# A nanobody on the strands of ribosomal protein bS6

An arginine stands out on the β-sheet of bS6, a small ribosomal subunit protein from a Eubacteriaceae bacterium. Its positive charge sits beside a stretch of hydrophobic side chains, and this is the site our nanobody covers. Every structure and outcome here is computed, and none is measured.

The target sequence: MKAYETIFVLTPTSEEARIKEYIERISEIITSGGGSITEVNEWGKKRLAYEIAKKYKEGYFVLITFTADAKVLQELTRVYGITEDVLRHIIVEKQS

The starting nanobody: QVQLQESGGGLVQAGGSLRLSCAASGRISSNADYAWFRQTPGKEREFVAAIFSDGDMALYADSVKGRLTISRGNAKNTVSLQMNVLKPDDTAVYYCAAIDEIGGELRTYWGQGTQVTVSS

Structure prediction before any mutation:
């Protein structure tokens, strides 16, 4: 188990209920895989430096700090990649 | 294999500017994302800014919004952090991180850090 931080960006048109559903989904992937959530921070809508998909100038930012192993990271990356509402994501190991 | 080298830190007066640079060497993909973190003694490392490989989208922590700008250099494996209107609270060691995915495996690389000291 190692400590990670992930930031993901949702479309700005996502409703509050949809945002909470997705946060819960990401959290469940982490916890069901044996990890643990340290902190969830919703940073909210923020202006992007450049347009994404030539349409979005804002995004809804969520930061999650957690512990996990490699299997959890692979599943997170897979889920981020197939989810239409996720514009971008980053996962960073906090200490190497 | 992959090494990150920060440069550009130093001592500056409040209100001044610095430009930090980070160069990645070794086997790193052109799709790697880059981030800056900073750390003051006795505190955990805090996120400052990130730049994504696709479209050079940038993300900033609220504490630095409007004063710091992350950008890519002319070389694909180089990023910069332009720091303007510096405040004493910006004093920290600044770390560059590269986040790469090779063969479906996440890898995070850290630099050794560069000291930024802002005096009043």
């Amino acid at each position: 188990m190692k400590a990670y931080e992930t930031i993901f960006v949702l479309t700005p048109t996502s409703e509050e209920a949809r945002i909470k559903e997705y946060i819960e989904r990401i959290s469940e992937i982490i916890t069901s895989g044996g990890g643990s959530i340290t902190e969830v921070n919703e940073w909210g809508k923020k202006r992007l430096a450049y347009e994404i998909a030539k349409k979005y100038k804002e995004g809804y930012f969520v930061l999650i700090t957690f512990t996990a192993d490699a299997k959890v990271l692979q599943e997170l990356t897979r889920v981020y990649g197939i989810t239409e509402d996720v514009l971008r994501h980053i996962i960073v190991e906090k200490q190497s | 294999q992959v090494q990150l080298q920060e440069s550009g830190g130093g001592l500056v007066q409040a209100g001044g500017s610095l430009r930090l640079s980070c160069a990645a060497s070794g086997r790193i993909s052109s799709n790697a994302d880059y981030a800056w973190f900073r750390q003051t003694p006795g505190k955990e490392r805090e996120f400052v800014a990130a730049i994504f490989s696709d479209g050079d989208m940038a993300l900033y922590a609220d504490s630095v919004k409007g004063r710091l700008t992350i950008s890519r250099g002319n070389a694909k494996n180089t990023v910069s952090l332009q720091m303007n209107v510096l405040k004493p609270d910006d004093t920290a060691v600044y770390y560059c991180a590269a986040i790469d995915e090779i063969g479906g495996e996440l890898r995070t690389y850290w630099g050794q850090g560069t000291q930024v000291t802002v005096s009043s």

Residues are numbered sequentially along each chain, with no antibody scheme. The arginine is the target's Arg88, which meets the binder's CDR2 loop. CDR3 lies by target residues 90 to 93, and the framework touches the sheet too. Each step changes the incumbent, the best design so far, and is judged against it.

## CDR2 and the face of the sheet

What happens with tyrosine in place of the binder's Asp33, threonine in place of Asp54 and arginine in place of Leu59? Predicted affinity falls sharply, and no reliable pose emerges. Asp33 only grazes the target, but Asp54 forms a salt bridge with Arg88, and Leu59 rests on the target's Ile7, Trp43 and Phe61. Losing the charge pair and pushing a charge into a hydrophobic patch could both be costly.

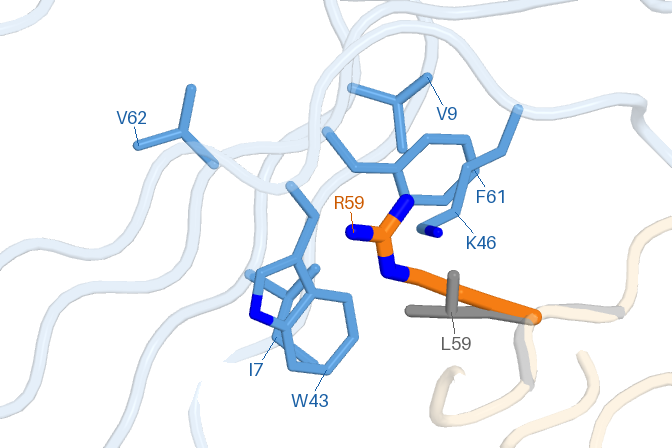
Arginine (orange, new) in place of Leu59 (gray, old), laid onto the earlier pose, near the target's Ile7, Trp43 and Phe61 (blue). Here and below, any dashes link polar atoms that lie close in one sampled model; only those that persist from model to model count as bonds in the text.

How about phenylalanine in place of Met57 and aspartate in place of Thr108? Predicted affinity falls, and the binder's placement becomes uncertain. Met57 lies against the target's Leu48, Ile52 and Arg88, while Thr108 touches the target's Glu93 and hydrogen-bonds to its backbone. Aspartate would put like charges side by side, though either change could be responsible.

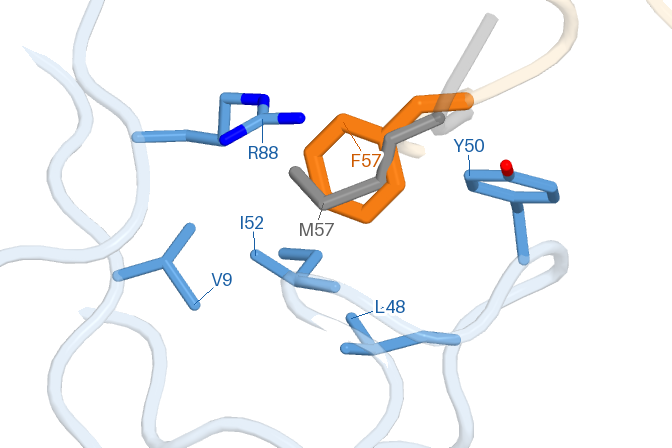
Phenylalanine in place of Met57, with the target's Val9, Leu48, Tyr50, Ile52 and Arg88.

Suppose leucine goes in place of Phe52, phenylalanine in place of Met57 and methionine in place of Leu59? Predicted affinity rises substantially, and this becomes the incumbent. Phe57 keeps methionine's partners and adds the target's Val9 and Tyr50, with a backbone hydrogen bond to the latter. Leu52 stays on Arg88 but lets go of the target's His89 and Ile90. Met59 picks those up, keeping Ile7 and Phe61 while leaving Trp43. In the framework, Phe37 gains the target's Glu5, and Arg45 hydrogen-bonds to its Gln95.

The ring plausibly fills its hydrophobic recess better, but the credit belongs to the trio. Phe57's presence here also makes Asp108 the likelier culprit in the previous step.

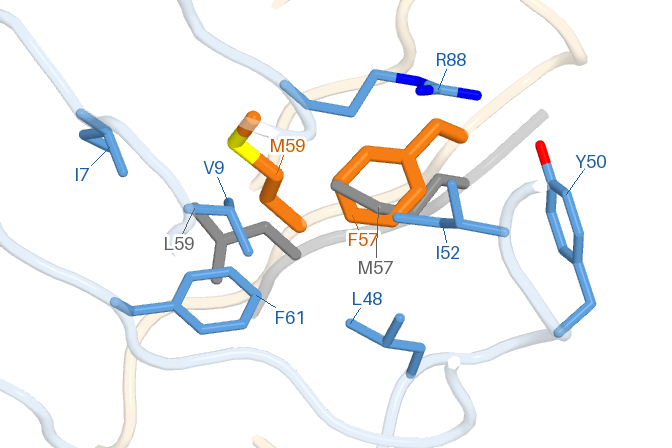
Phenylalanine in place of Met57 and methionine in place of Leu59, with the target's Ile7, Val9, Leu48, Tyr50, Ile52, Phe61 and Arg88.

## Around Arg88 and the neighbouring strand

What do glycine in place of Asp54 and alanine in place of Ile99 do? Predicted affinity drops steeply. The salt bridge disappears, with Gly54 only brushing Arg88. Ile99 sits on the target's Ile90 and Val92, whereas alanine merely grazes Ile91. Leu52 gains Ile90, but the backbone hydrogen bonds to Tyr50 and Phe37's contact with Glu5 vanish. Trimming both side chains seems to loosen the wider interface.

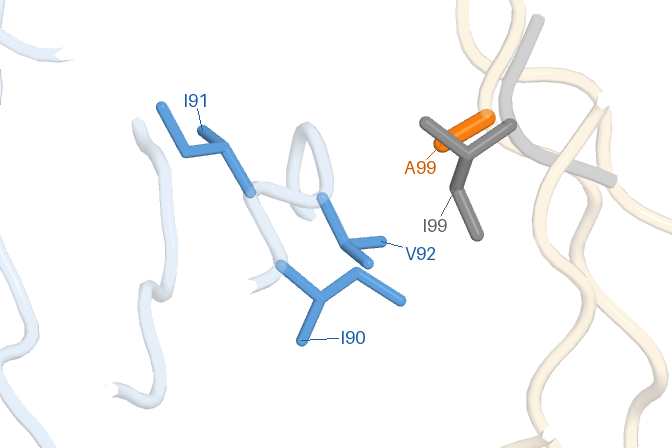
Alanine in place of Ile99, beside the target's Ile90, Ile91 and Val92.

And glutamate in place of Asp54, with threonine in place of Ala58? Predicted affinity rises, and both changes are carried forward in a new incumbent. Glu54 lies against Arg88 and forms a salt bridge, just as aspartate does, and neither residue at 58 touches the target steadily. The longer acid may reach the arginine more comfortably, but the contacts do not explain the gain.

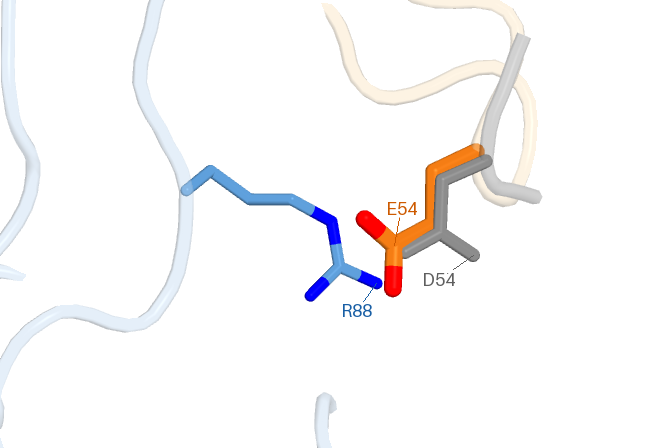
Glutamate in place of Asp54, facing the target's Arg88.

What follows from tryptophan in place of Glu54 and methionine in place of Leu106? A large fall in predicted affinity, with no trustworthy pose. Tryptophan can stack on arginine but cannot replace Glu54's charge. Leu106 rests on the target's Ile91, and methionine keeps that hydrophobic character, so the lost salt bridge is the more natural suspect.

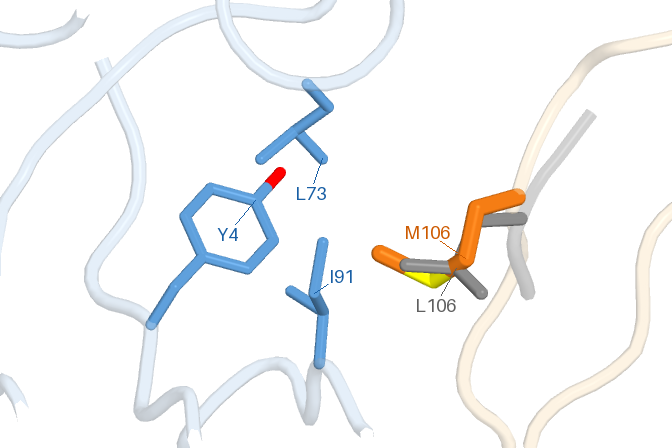
Methionine in place of Leu106, near the target's Tyr4, Leu73 and Ile91.

## The rim of the interface

What of aspartate in place of Asn31, methionine in place of Glu101 and valine in place of Glu105? Predicted affinity holds about level, and the incumbent stays. None of the original residues has a steady target contact. Met101 now reaches the target's Thr77, and Leu106 touches its Leu73, while Asp31 and Val105 stay clear. These peripheral additions apparently count for little.

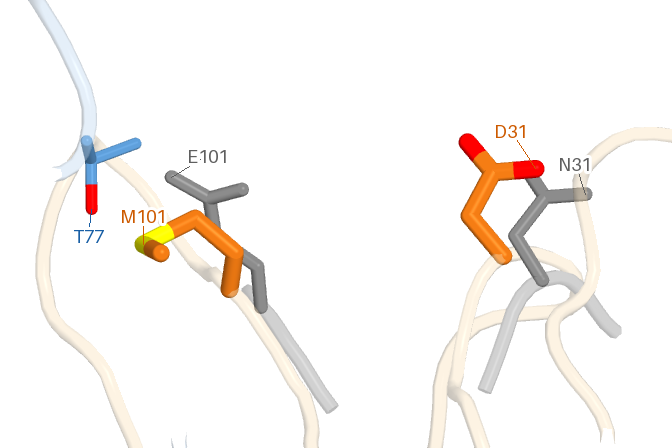
Methionine in place of Glu101 and aspartate in place of Asn31, with the target's Thr77.

## The hydrophobic patches under CDR2 and CDR3

How does the design fare with valine in place of Met59 and asparagine in place of Ile99? Its predicted affinity falls far, and the model cannot place it with confidence. In the incumbent, Met59 spans the target's Ile7, Phe61 and Ile90, and Ile99 covers Val92. Valine may be too short for that span, and asparagine offers a polar amide to a nonpolar surface.

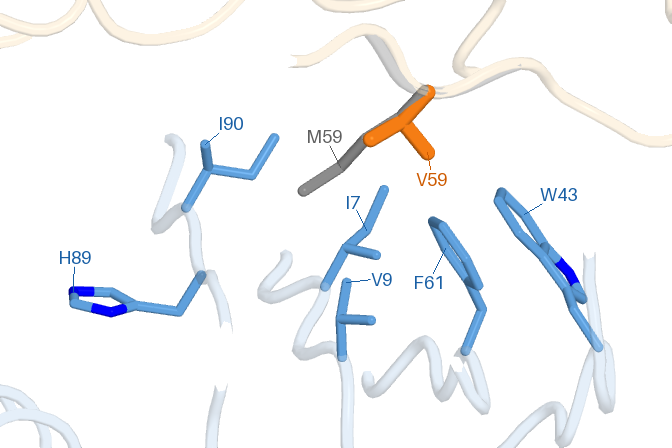
Valine in place of Met59, laid onto the earlier pose, near the target's Ile7, Phe61 and Ile90.

What about phenylalanine in place of Ala50, isoleucine in place of Leu52 and proline in place of Ile99? Predicted affinity falls heavily, leaving no dependable pose. Ala50 just brushes the target's Ile90, so a ring might crowd it. Isoleucine moves a branch toward the backbone where Leu52 meets Arg88, and proline may distort CDR3 over Val92. The effects cannot be separated.

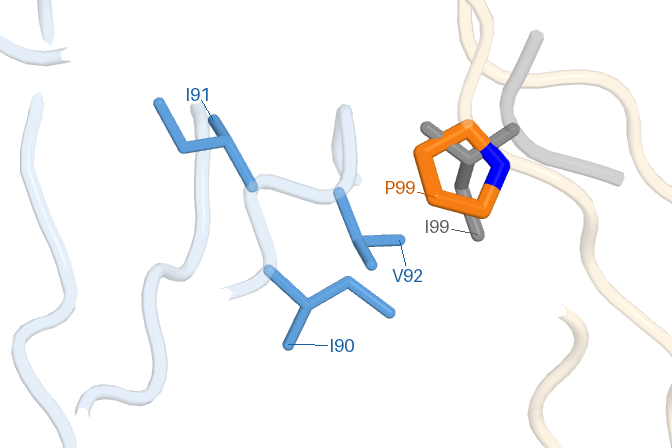
Proline in place of Ile99, by the target's Ile90, Ile91 and Val92.

Take phenylalanine in place of Leu52, serine in place of Glu54 and glycine in place of Phe57: what results? Predicted affinity plunges, and the pose is unresolved. All three incumbent residues touch Arg88, and Phe57 also contacts the target's Val9, Leu48, Ile52 and Phe61. Phe52 is accommodated in the starting design, so the missing acid and emptied recess look more significant.

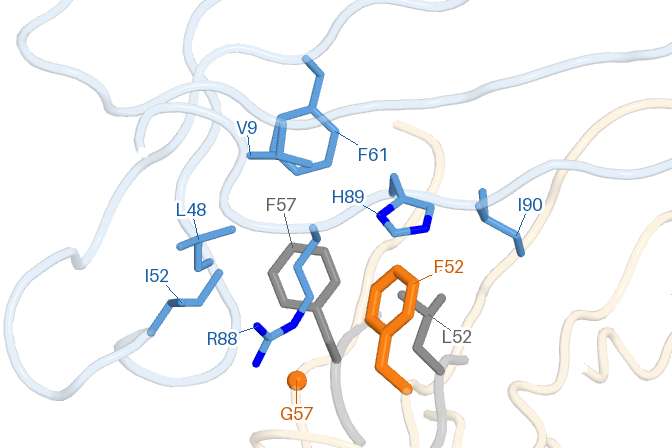
Glycine in place of Phe57 and phenylalanine in place of Leu52, with the target's Val9, Leu48, Ile52, Phe61 and Arg88.

What comes of pairing isoleucine in place of Leu52 with asparagine in place of Ile99? Again predicted affinity falls a long way, with no convincing pose. The pair alters the packing on Arg88 and removes a hydrophobic partner from Val92. Each change has appeared in an earlier setback, but neither alone, so the blame stays undivided.

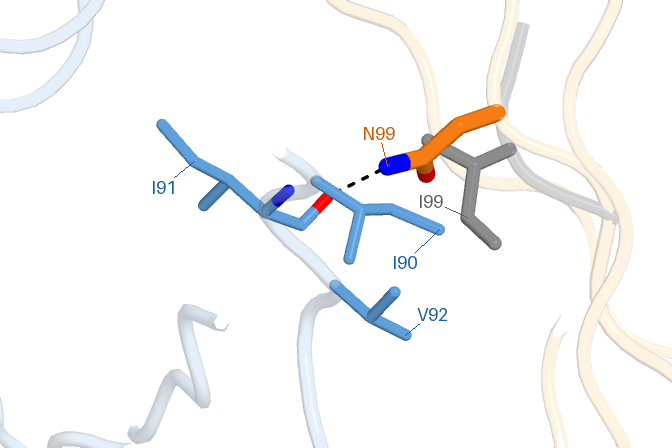
Asparagine in place of Ile99, next to the target's Ile90, Ile91 and Val92.

And serine in place of Leu52, alanine in place of Glu54 and leucine in place of Phe57? The fall in predicted affinity is large, and no pose is credible. Every one of these neighbours of Arg88 shrinks, and the salt bridge becomes impossible. Leucine keeps position 57 hydrophobic but probably covers less of the recess.

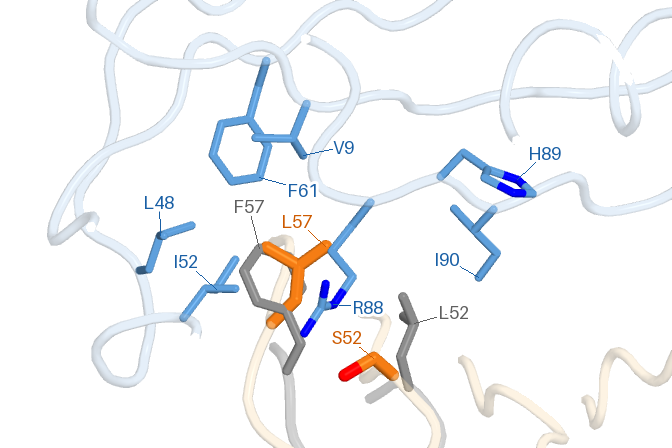
Leucine in place of Phe57 and serine in place of Leu52, with the target's Val9, Leu48, Ile52, Phe61 and Arg88.

## The recess by Leu48 and the edge by Glu93

What is the effect of tyrosine in place of Phe57 and tryptophan in place of Leu106? Predicted affinity falls markedly, without a settled pose. Tyrosine adds a hydroxyl among Phe57's mostly nonpolar partners, where it may find nothing to bond with. Tryptophan could also be too bulky for leucine's spot on the target's Ile91.

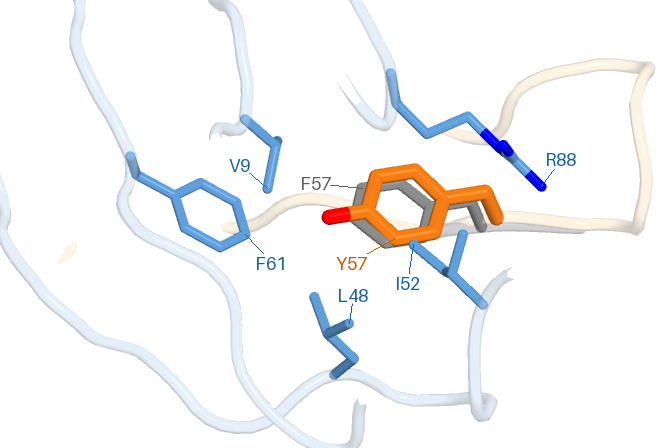
Tyrosine in place of Phe57, among the target's Val9, Leu48, Ile52, Phe61 and Arg88.

Where do glutamate in place of Asp33 and isoleucine in place of Thr108 lead? To a steep fall in predicted affinity and a doubtful placement. Isoleucine shares threonine's branching but lacks its hydroxyl, the likely link to the backbone of the target's Glu93. Asp33 hardly meets the target's Ile90, and a longer acid might press charge against it.

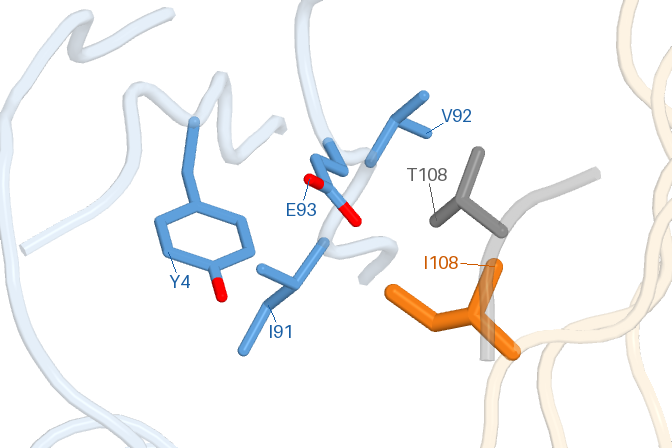
Isoleucine in place of Thr108, beside the target's Ile91, Val92 and Glu93.

How do valine in place of Phe57 and phenylalanine in place of Leu106 play out? Predicted affinity ends up far lower, and no firm pose is found. Valine is probably too small to stretch from Val9 to the target's Ile52 as the ring does. The new ring at 106, meanwhile, may fit poorly against Ile91.

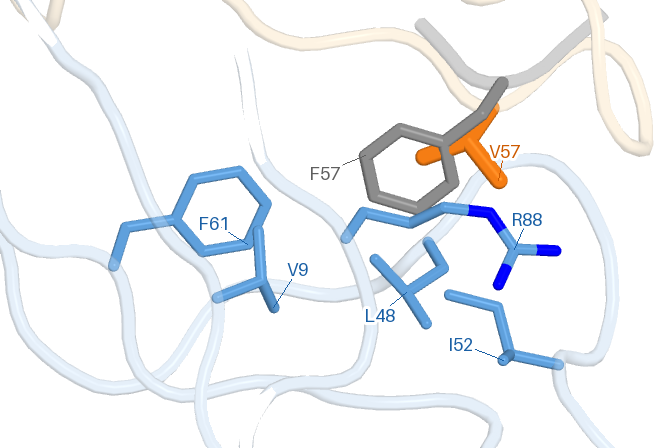
Valine in place of Phe57, with the target's Val9, Leu48, Ile52, Phe61 and Arg88.

What if valine stands in place of Leu52 and isoleucine in place of Phe57? Predicted affinity falls sharply, and the pose is again unreliable. Both positions remain hydrophobic, which suggests that size and shape matter too. These smaller side chains, branched next to the backbone, may not reproduce the packing on Arg88 and the recess.

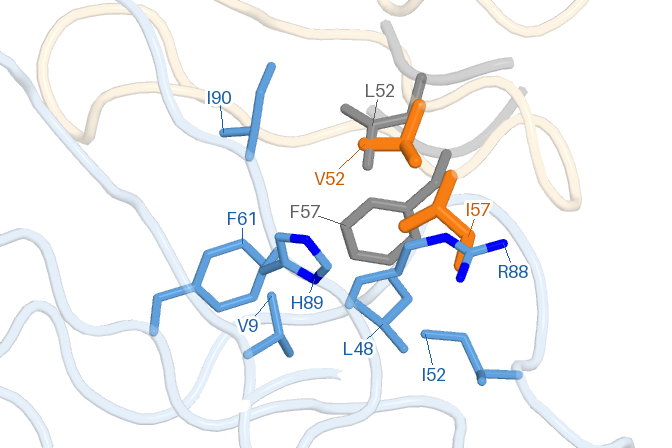
Isoleucine in place of Phe57 and valine in place of Leu52, with the target's Val9, Leu48, Ile52, Phe61 and Arg88.

What happens with tryptophan in place of Leu52 and glycine in place of Thr108? Predicted affinity suffers a large fall, and the binder has no secure placement. Tryptophan may overfill the space by Arg88 that leucine or phenylalanine can occupy. Glycine removes the side chain that lies against Glu93, and probably its hydrogen bond too.

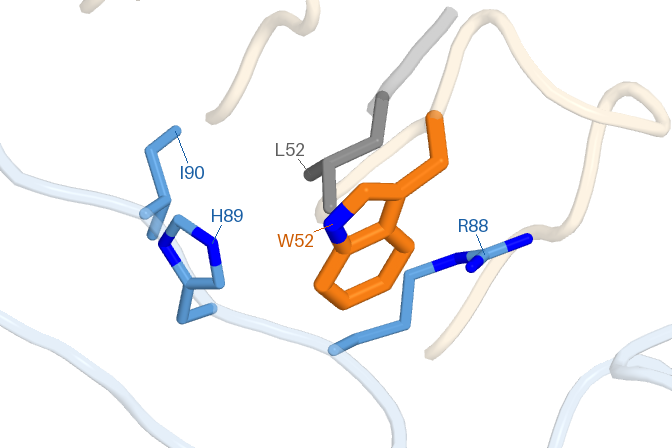
Tryptophan in place of Leu52, beside the target's Arg88, His89 and Ile90.

## The whole interface

The best design overall comes from the fifth step and carries Leu52, Glu54, Phe57, Thr58 and Met59. Its predicted affinity is far above that of the start, though the modelled interface is only moderately confident.

Its sequence: QVQLQESGGGLVQAGGSLRLSCAASGRISSNADYAWFRQTPGKEREFVAAILSEGDFTMYADSVKGRLTISRGNAKNTVSLQMNVLKPDDTAVYYCAAIDEIGGELRTYWGQGTQVTVSS

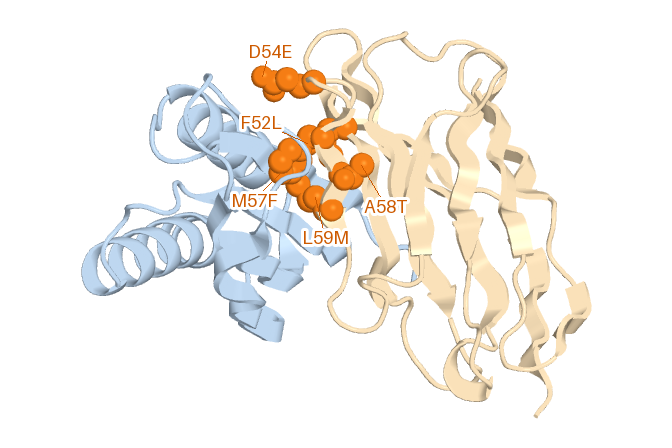
The final complex, with the target pale blue, the binder pale orange and side chains that differ from the start as orange spheres.

The predictions favor a CDR2 with an acid at 54 for the target's Arg88, and leucine beside it at 52. They favor phenylalanine at 57 in the recess lined by Val9, Leu48, Ile52 and Phe61, and a long hydrophobic side chain at 59 across Ile7, Phe61 and Ile90. In CDR3, they favor Ile99 on the target's Val92, Leu106 on Ile91 and Thr108 bonded to the Glu93 backbone.

The unchanged framework completes the interface. Phe37 and Trp110 cover the target's Val92, Phe47 lies on Ile7 and Trp43, Asp62 pairs with Lys46, and Arg45 bonds to Lys94 and Gln95.

Because changes always come in groups, the cautions are inferences. The predictions argue against losing the acid at 54, shrinking the ring at 57, placing polar or very short side chains at 59 or 99, adding aromatic bulk at 106, and giving up the threonine at 108.